The chemical problem at this site is how to fit rigid helices against a mixed surface. The target, an RlpA-like double-psi beta-barrel domain protein from an unclassified cyanobacterium, presents loops and a few strand residues where aromatic and aliphatic side chains sit among charges and exposed backbone groups.

Target sequence: MRNPSLIFCLLAVSLTSQASIQPEMRNPEEHRLIAPVSQERLQNEQCGLATYYDYGHITANGEDFNPKDLTAAHVSIPFDAWVTVIDQHTGAFVEVRINDRGPWIDEHIIDLTPAGMRAIDPKNVSDIRMVCIYWDEVG

Starting binder, a 66-residue minibinder: MTKEEEKIRDTKILISNINFAIDRAKDGKKFYEKLGLSEEEIAEKLLRYIKRAMKYLNREAKRILQ

The two are predicted to dock like this:
């Protein structure tokens, strides 16, 4: 062994034989390949926790909250941007429109409507999902 | 819509967003309690939440006043 770089090269060669070594990676990649993610959306990426809420209010962009709409809250993504939300565990996804602000809780990156949460968790297993979100720039 | 009408509308939205922030804090407290965090940890997390929410709400109030 001359140095650690050769060890990494051997590990990289093993990882490049991925068809035989990485069954879980094949499954997650198949799910990610199904989701409509553009090159620009890959640059606009955030991963963290998704929750939902169902109490009525006026959203930050002035809409009456509707739990059946595919809308969401985010701290900074422009209003009316469409965001792809992908469950990290299952690869299930939904597109939602940003019409609200928050969540302000650490590690939480997006609040969905009940309809949005059910689209990525149809069996209602959890009130919280680990997700990655992707979006194109709006105007 | 006139500038005065927009200010009135935006003020109502801001009031609704303040009430919503209070409700989210209560849900956050219940969530942390279910996780078994100590009272000190919960207080710190809720204060961080309040600080972030208040910063947003104040920025919106300033925008509406201009």
């Amino acid at each position: 062994m001359r140095n650690p770089s050769l060890i990494f090269c051997l590990l990289a060669v093993s990882l490049t034989s991925q068809a035989s070594i990485q069954p879980e990676m094949r499954n997650p990649e198949e799910h990610r390949l199904i989701a409509p993610v553009s090159q620009e959306r890959l640059q606009n990426e955030q991963c963290g926790l998704a929750t939902y809420y169902d109490y009525g209010h006026i959203t930050a962009n002035g809409e009456d909250f509707n739990p059946k709409d595919l809308t969401a809250a985010h701290v900074s993504i422009p209003f009316d941007a469409w965001v792809t939300v992908i469950d990290q565990h299952t690869g299930a996804f939904v597109e939602v429109r940003i019409n609200d602000r928050g969540p302000w809780i650490d590690e939480h990156i997006i609040d969905l409507t009940p309809a949005g949460m059910r689209a990525i968790d149809p069996k209602n297993v959890s009130d919280i999902r680990m997700v990655c979100i992707y979006w194109d720039e709006v105007g | 819509m006139t500038k005065e009408e927009e200010k009135i509308r935006d003020t109502k939205i801001l009031i609704s967003n303040i009430n919503f922030a209070i409700d989210r804090a209560k849900d956050g407290k219940k969530f942390y309690e279910k996780l078994g965090l100590s009272e000190e940890e919960i207080a710190e997390k809720l204060l961080r939440y309040i600080k972030r929410a208040m910063k947003y709400l104040n920025r919106e109030a300033k925008r509406i006043l201009q």

Every structure here is computed rather than measured, and each effect rests on how a prediction model scores the interface. Each variant is built on the best design so far, the current lead, and compared with it.

## Variant 1: A53G

A53G, in binder helix 2, scores below the starting design. The alanine methyl rests against target W104, and without it the model finds no reliable binding arrangement. Glycine both removes that contact and tends to loosen a helix, so either effect could be responsible.

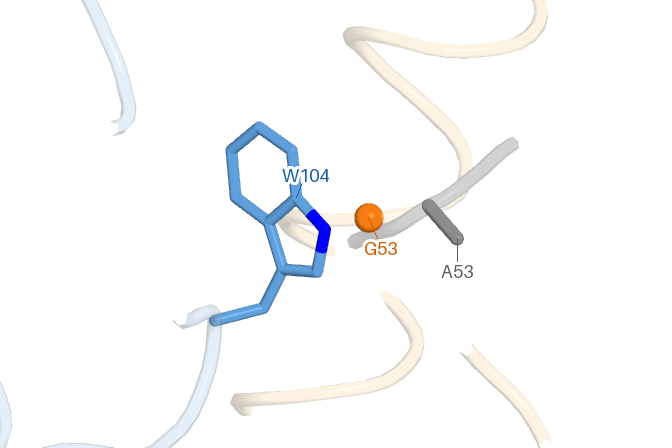
A53G beside target W104, with the old side chain in gray, the new one in orange and target residues in blue. In every panel, a dashed line is a polar contact in that particular model; only those that persist from model to model count as bonds in the text.

## Variant 2: N17A

N17A, in helix 1, comes out level in the prediction, and the lead is unchanged. The asparagine hydrogen bonds to the backbone of target I58, whereas alanine makes no consistent contact. That bond may be worth little by itself, or alanine's preference for helices may offset its loss.

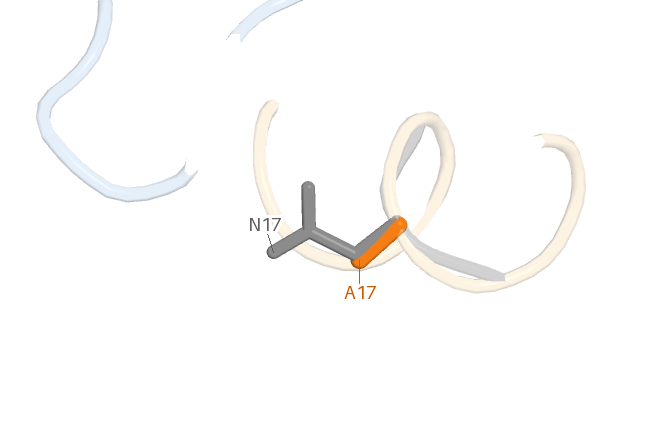
N17A, with the old binder laid onto the new pose and no target residue near enough to draw.

## Variant 3: Y56N

With Y56N in helix 2, the design is predicted to bind more weakly. The tyrosine lies against target R101 and W104, both good partners for an aromatic ring. The asparagine variant has no dependable pose, plausibly because a short amide cannot cover the same surface.

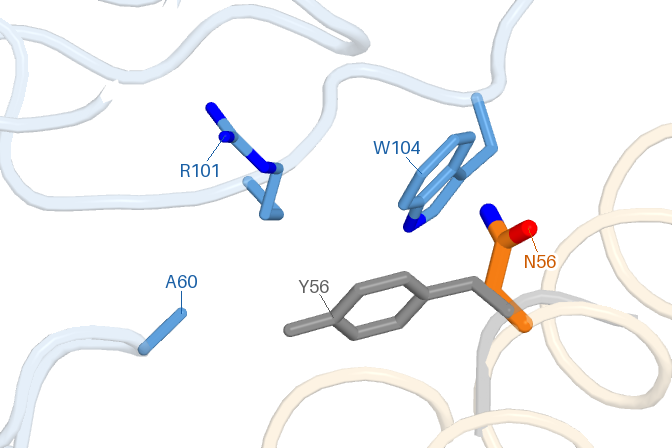
Y56N laid onto the earlier design's pose, with target A60, R101 and W104.

## Variant 4: D23E and D27E

Together, D23E and D27E in helix 1 are inferior by the score. Both aspartates touch target Y55, and binder D27 also hydrogen bonds to it. The glutamates keep the charge but add a methylene each, and the placement of the binder becomes uncertain. This pair alone cannot tell us which edit matters.

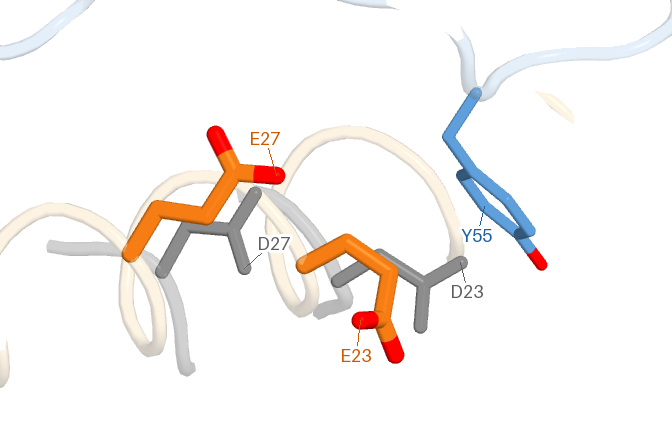
D23E and D27E next to target Y55.

## Variant 5: D27E

D27E alone also comes out behind in the prediction, again without a trustworthy pose. This edit is therefore enough to do damage, while the effect of D23E remains unknown. Since the charge is the same, the likely issue is reach: aspartate seems to hold its carboxylate at the right distance from target Y55.

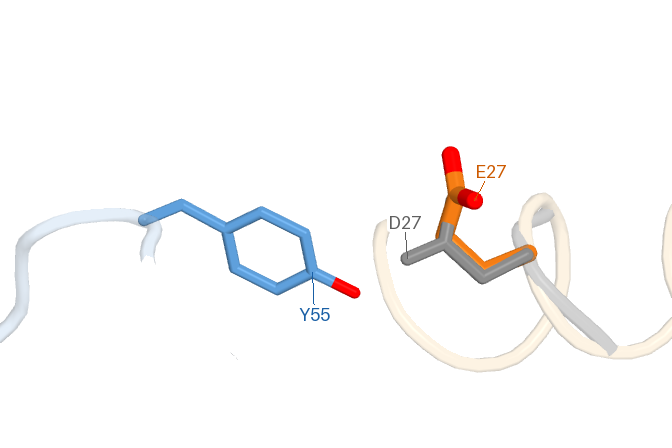
D27E laid onto the earlier design's pose, near target Y55.

## Variant 6: F31Y and R59K

Combining F31Y in helix 1 with R59K in helix 2 is predicted to bind better, and both edits enter the current lead. Binder position 31 leans on target I128 with either ring, and position 59 has no lasting target contact with either side chain. The contacts do not explain the gain, and neither edit can claim it alone.

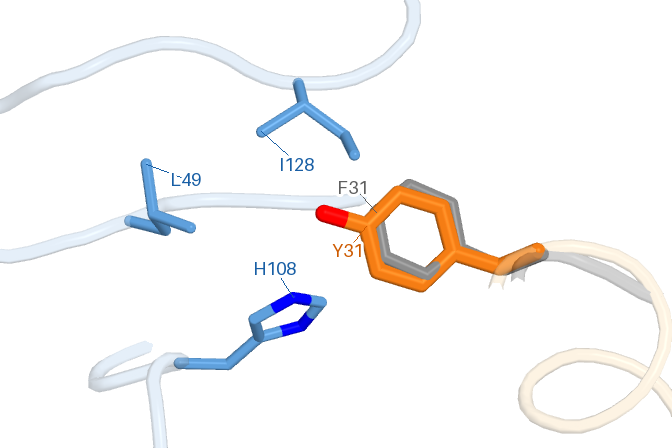
F31Y with target L49, H108 and I128.

## Variant 7: N17Q

N17Q, in helix 1, scores far above the current lead and is carried forward. Glutamine retains the hydrogen bond to the target I58 backbone, while adding packing against target A60 and a hydrogen bond to target D100. One extra methylene apparently lets the amide reach partners on two separate stretches of loop.

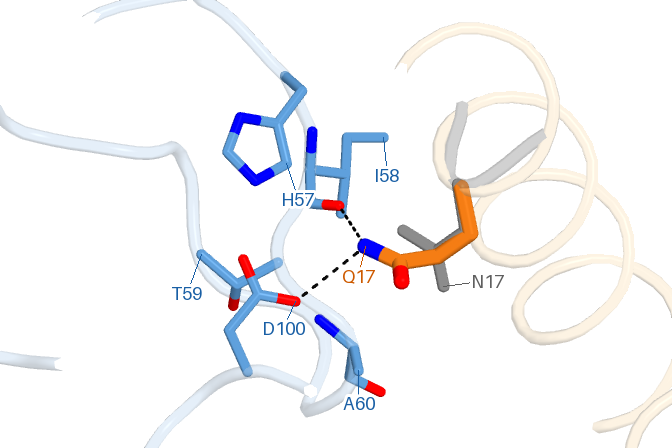
N17Q among target H57, I58, T59, A60 and D100.

## Variant 8: F20Q

F20Q, one turn further along helix 1, is predicted to bind far more weakly. The phenylalanine sits against target Y55 and H57, and with glutamine the model cannot settle on a pose. A flexible polar side chain is probably a poor substitute for a flat nonpolar face among these rings.

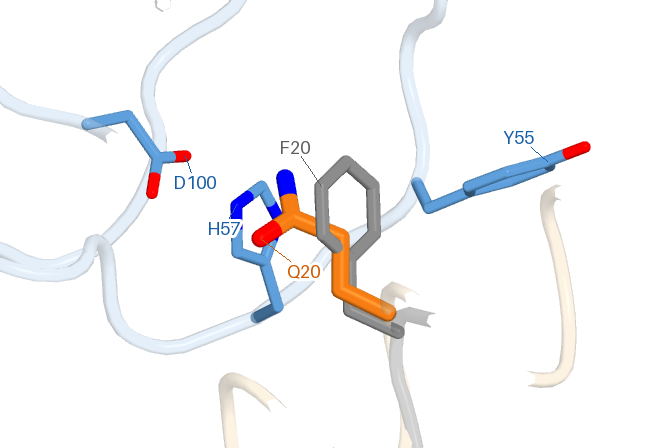
F20Q laid onto the earlier design's pose, with target Y55, H57 and D100.

## Variant 9: G28A

G28A, in helix 1, is superior by the score and joins the current lead. Glycine makes no regular contact here, but the new methyl reaches target I105. Filling a small nonpolar gap and steadying the helix could both contribute, which mirrors the loss seen with A53G.

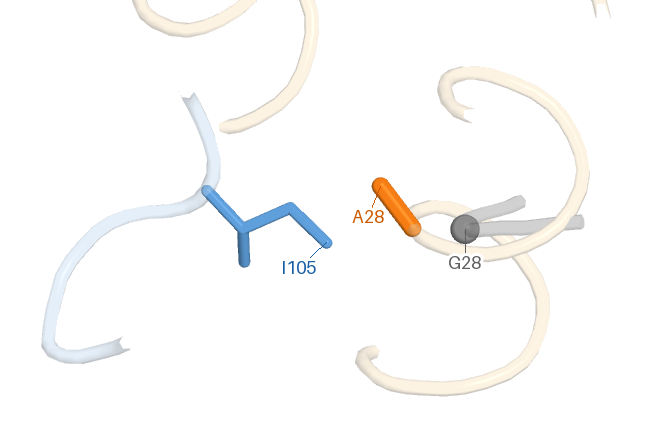
G28A beside target I105.

## Variant 10: Q17L

Q17L comes out far behind in the prediction. Leucine still touches target A60, but it cannot form the hydrogen bonds to the target I58 backbone and D100. Further along helix 1, binder Y31 also loses a contact it has by now with target H108. Nonpolar bulk seems unable to stand in for the amide.

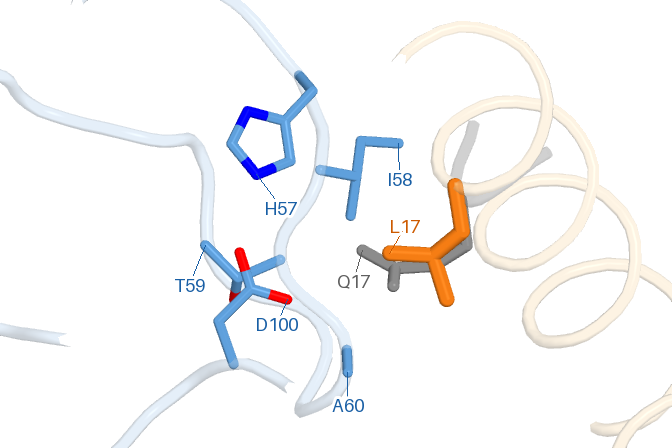
Q17L with target H57, I58, T59, A60 and D100.

## Variant 11: I13L and Q17E

The helix 1 pair I13L and Q17E is predicted to bind much worse. At binder position 13, leucine keeps target I58 and G62 but loses A60, and binder S16 stops packing against target I58. Glutamate at 17 touches target A60 but forms neither of glutamine's hydrogen bonds. A carboxylate has no hydrogen to donate and should repel target D100, making Q17E a plausible cause, though the edits are not separated.

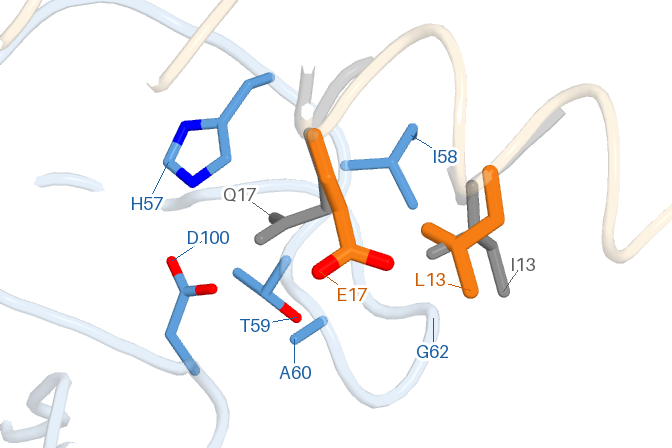
Q17E and I13L near target H57, I58, T59, A60, G62 and D100.

## Variant 12: I13Y

I13Y, in helix 1, scores far below the current lead. Tyrosine keeps target I58 and A60 but gives up G62. Binder Q17 loses target A60 and D100, and binder R24 loses a hydrogen bond to target T51, while a new contact between binder R48 and target D106 fails to compensate. The large ring may be nudging the helix out of position.

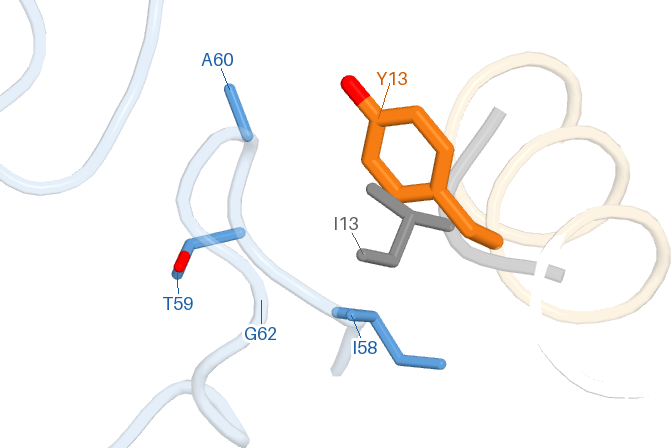
I13Y against target I58, T59, A60 and G62.

## Variant 13: A28F and Y56L

A28F in helix 1 with Y56L in helix 2 is greatly inferior by the score. Phenylalanine adds target P103 to the I105 contact, and leucine still meets target R101 and W104. The backbone of binder R24 gains a hydrogen bond to target Y55, but binder A53 comes away from target W104. Crowding at 28 or the missing ring at 56 could be to blame; extra contacts need not mean a better fit.

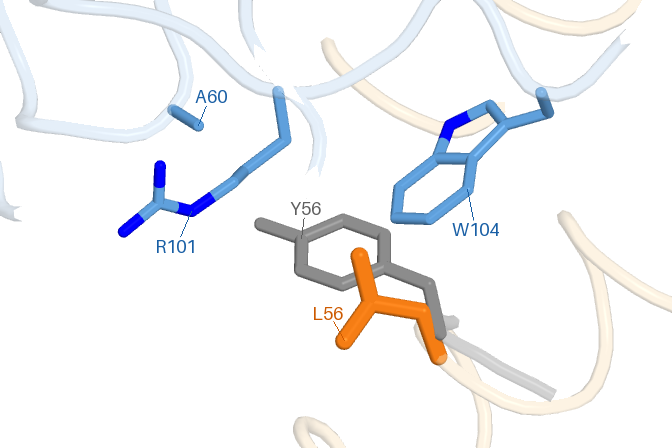
Y56L with target A60, R101 and W104.

## Variant 14: R48K and Y49F

R48K and Y49F, neighbors in helix 2, score about the same as the current lead and are not kept. Either basic residue at 48 only grazes target D106, and either ring at 49 packs against target W104 and I105. The tyrosine hydroxyl therefore looks dispensable, at least in this pairing.

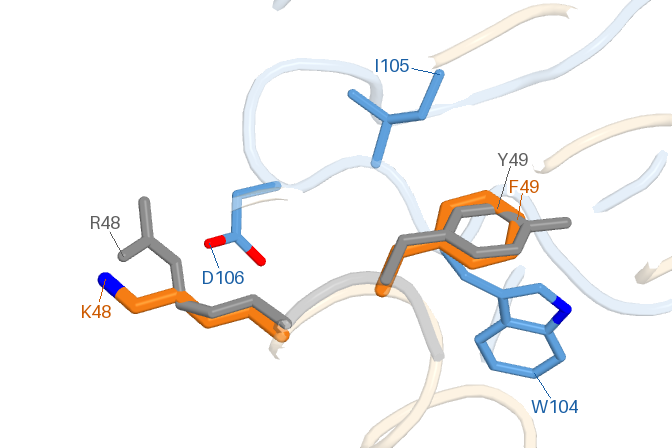
Y49F and R48K near target W104, I105 and D106.

## Variant 15: S16F and Q17Y

With S16F and Q17Y in helix 1, the design is predicted to bind far worse. Both original residues hydrogen bond to the target I58 backbone, and both bonds disappear. The binder adopts a different pose, in which F16 has no stable partner and Y17 touches target L11, outside the original site. Two bulky rings probably cannot fit against the loop together, although their individual effects are unknown.

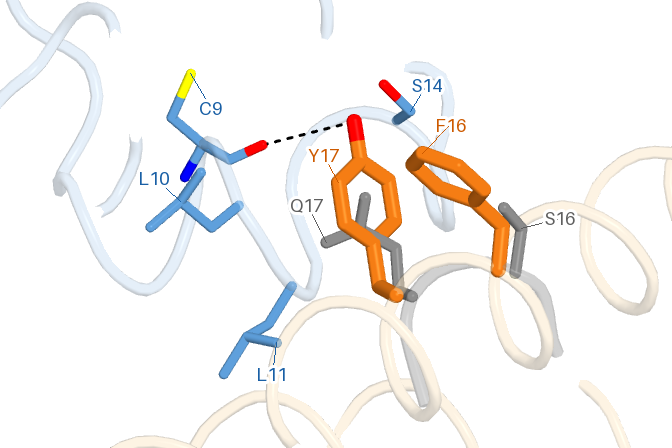
Q17Y and S16F, with the old binder laid onto the new pose, near target C9, L10, L11 and S14.

## Variant 16: Q17D

Q17D is far inferior by the score. All of the glutamine's contacts go, and the aspartate puts a negative charge close to target D100. Shorter reach, the lack of a donor and charge repulsion probably act together, consistent with the variant containing Q17E.

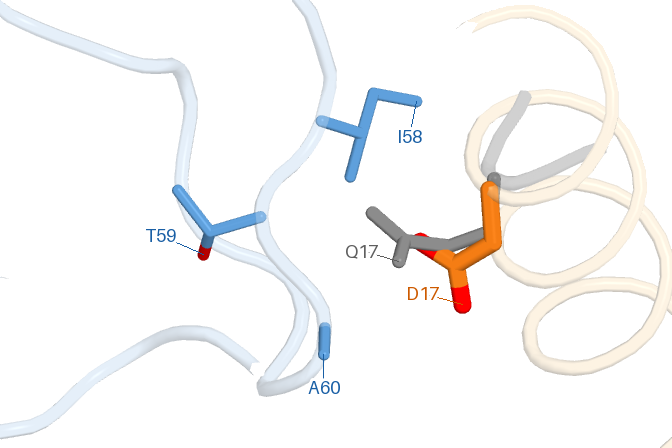
Q17D, with the old binder laid onto the new pose, beside target I58, T59 and A60.

## Variant 17: Y49P

Y49P, in helix 2, comes out well behind in the prediction. Proline still touches target W104 and I105, but helix 1 suffers: binder R24 loses target T51 and Y53, and binder A28 loses target I105. Proline is smaller than an aromatic ring and lacks the backbone NH a helix needs, so it may disturb how the two helices sit together.

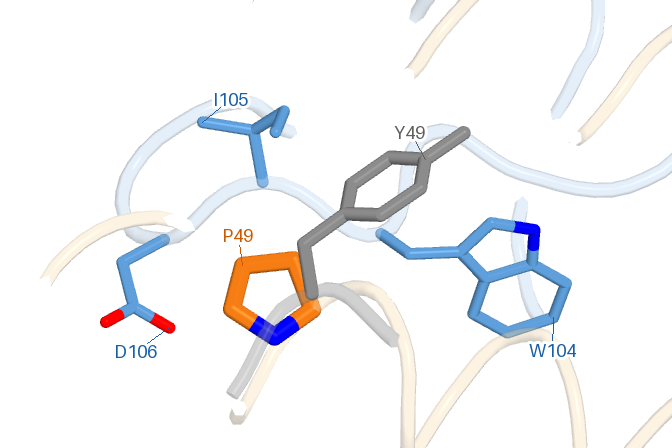
Y49P with target W104, I105 and D106.

## Variant 18: F20Y and R48K

F20Y in helix 1 with R48K in helix 2 scores below the current lead. Tyrosine keeps target Y53 and Y55 and gains a hydrogen bond to target D111, but loses H57. Binder R24 gains a hydrogen bond to target H108 and leaves Y53, while binder Y31 loses target H108. Position 48 still only brushes target D106, so the added hydroxyl is the likelier cause, though it is not tested alone.

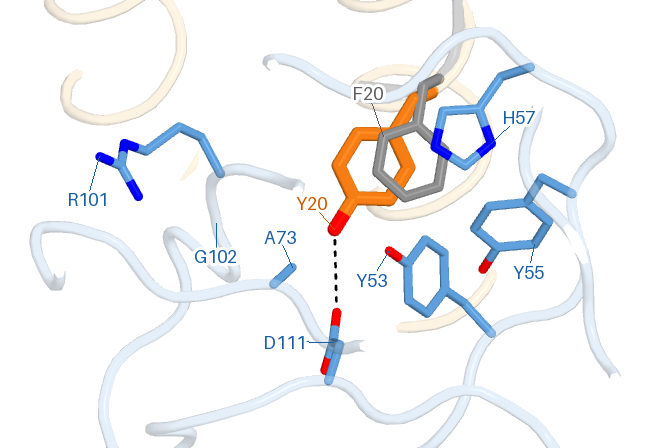
F20Y among target Y53, Y55, H57, R101 and D111.

## The resulting design and the site's preferences

The best design overall is variant 9, which carries N17Q, G28A, F31Y and R59K. It scores far above the start, and its interface is predicted with confidence.

Final sequence: MTKEEEKIRDTKILISQINFAIDRAKDAKKYYEKLGLSEEEIAEKLLRYIKRAMKYLNKEAKRILQ

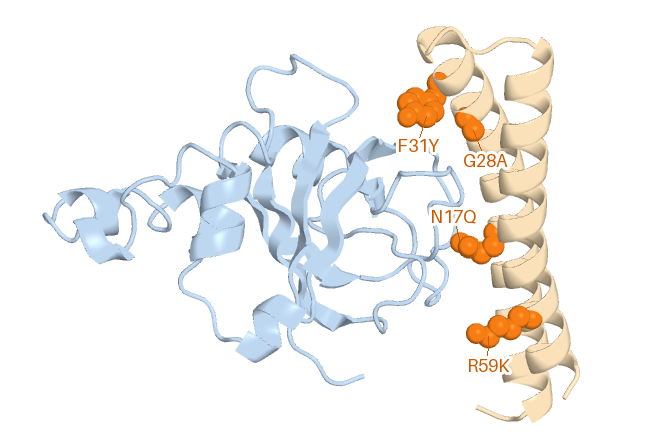
The final complex, with the target in pale blue, the binder in pale orange and side chains that differ from the start as orange spheres.

Along helix 1, the predictions most clearly favor glutamine at binder position 17, a neutral donor long enough to link the target I58 backbone with D100. Beside it, they favor keeping isoleucine at 13 and serine at 16 against the same target loop. Binder position 20 does best with phenylalanine among target Y53, Y55 and H57, position 27 with aspartate facing target Y55, and position 28 with alanine against target I105. Binder Y31 covers target I105, H108 and I128, although its benefit is seen only together with R59K.

On helix 2, the predictions favor surrounding target W104 with an aromatic ring at binder position 49, alanine at 53 and tyrosine at 56. The model also pairs binder R24 with target D111, and binder K45 and R52 with target D106, but no variant tests those salt bridges.

The predictions argue against acidic or bulky nonpolar residues at binder position 17, a large ring at 13, a longer acid at 27, polar amides at 20 or 56, glycine at 28 or 53, and proline at 49. Overall, they favor keeping the aromatic contacts and adding reach in small steps, only where a matching partner is available.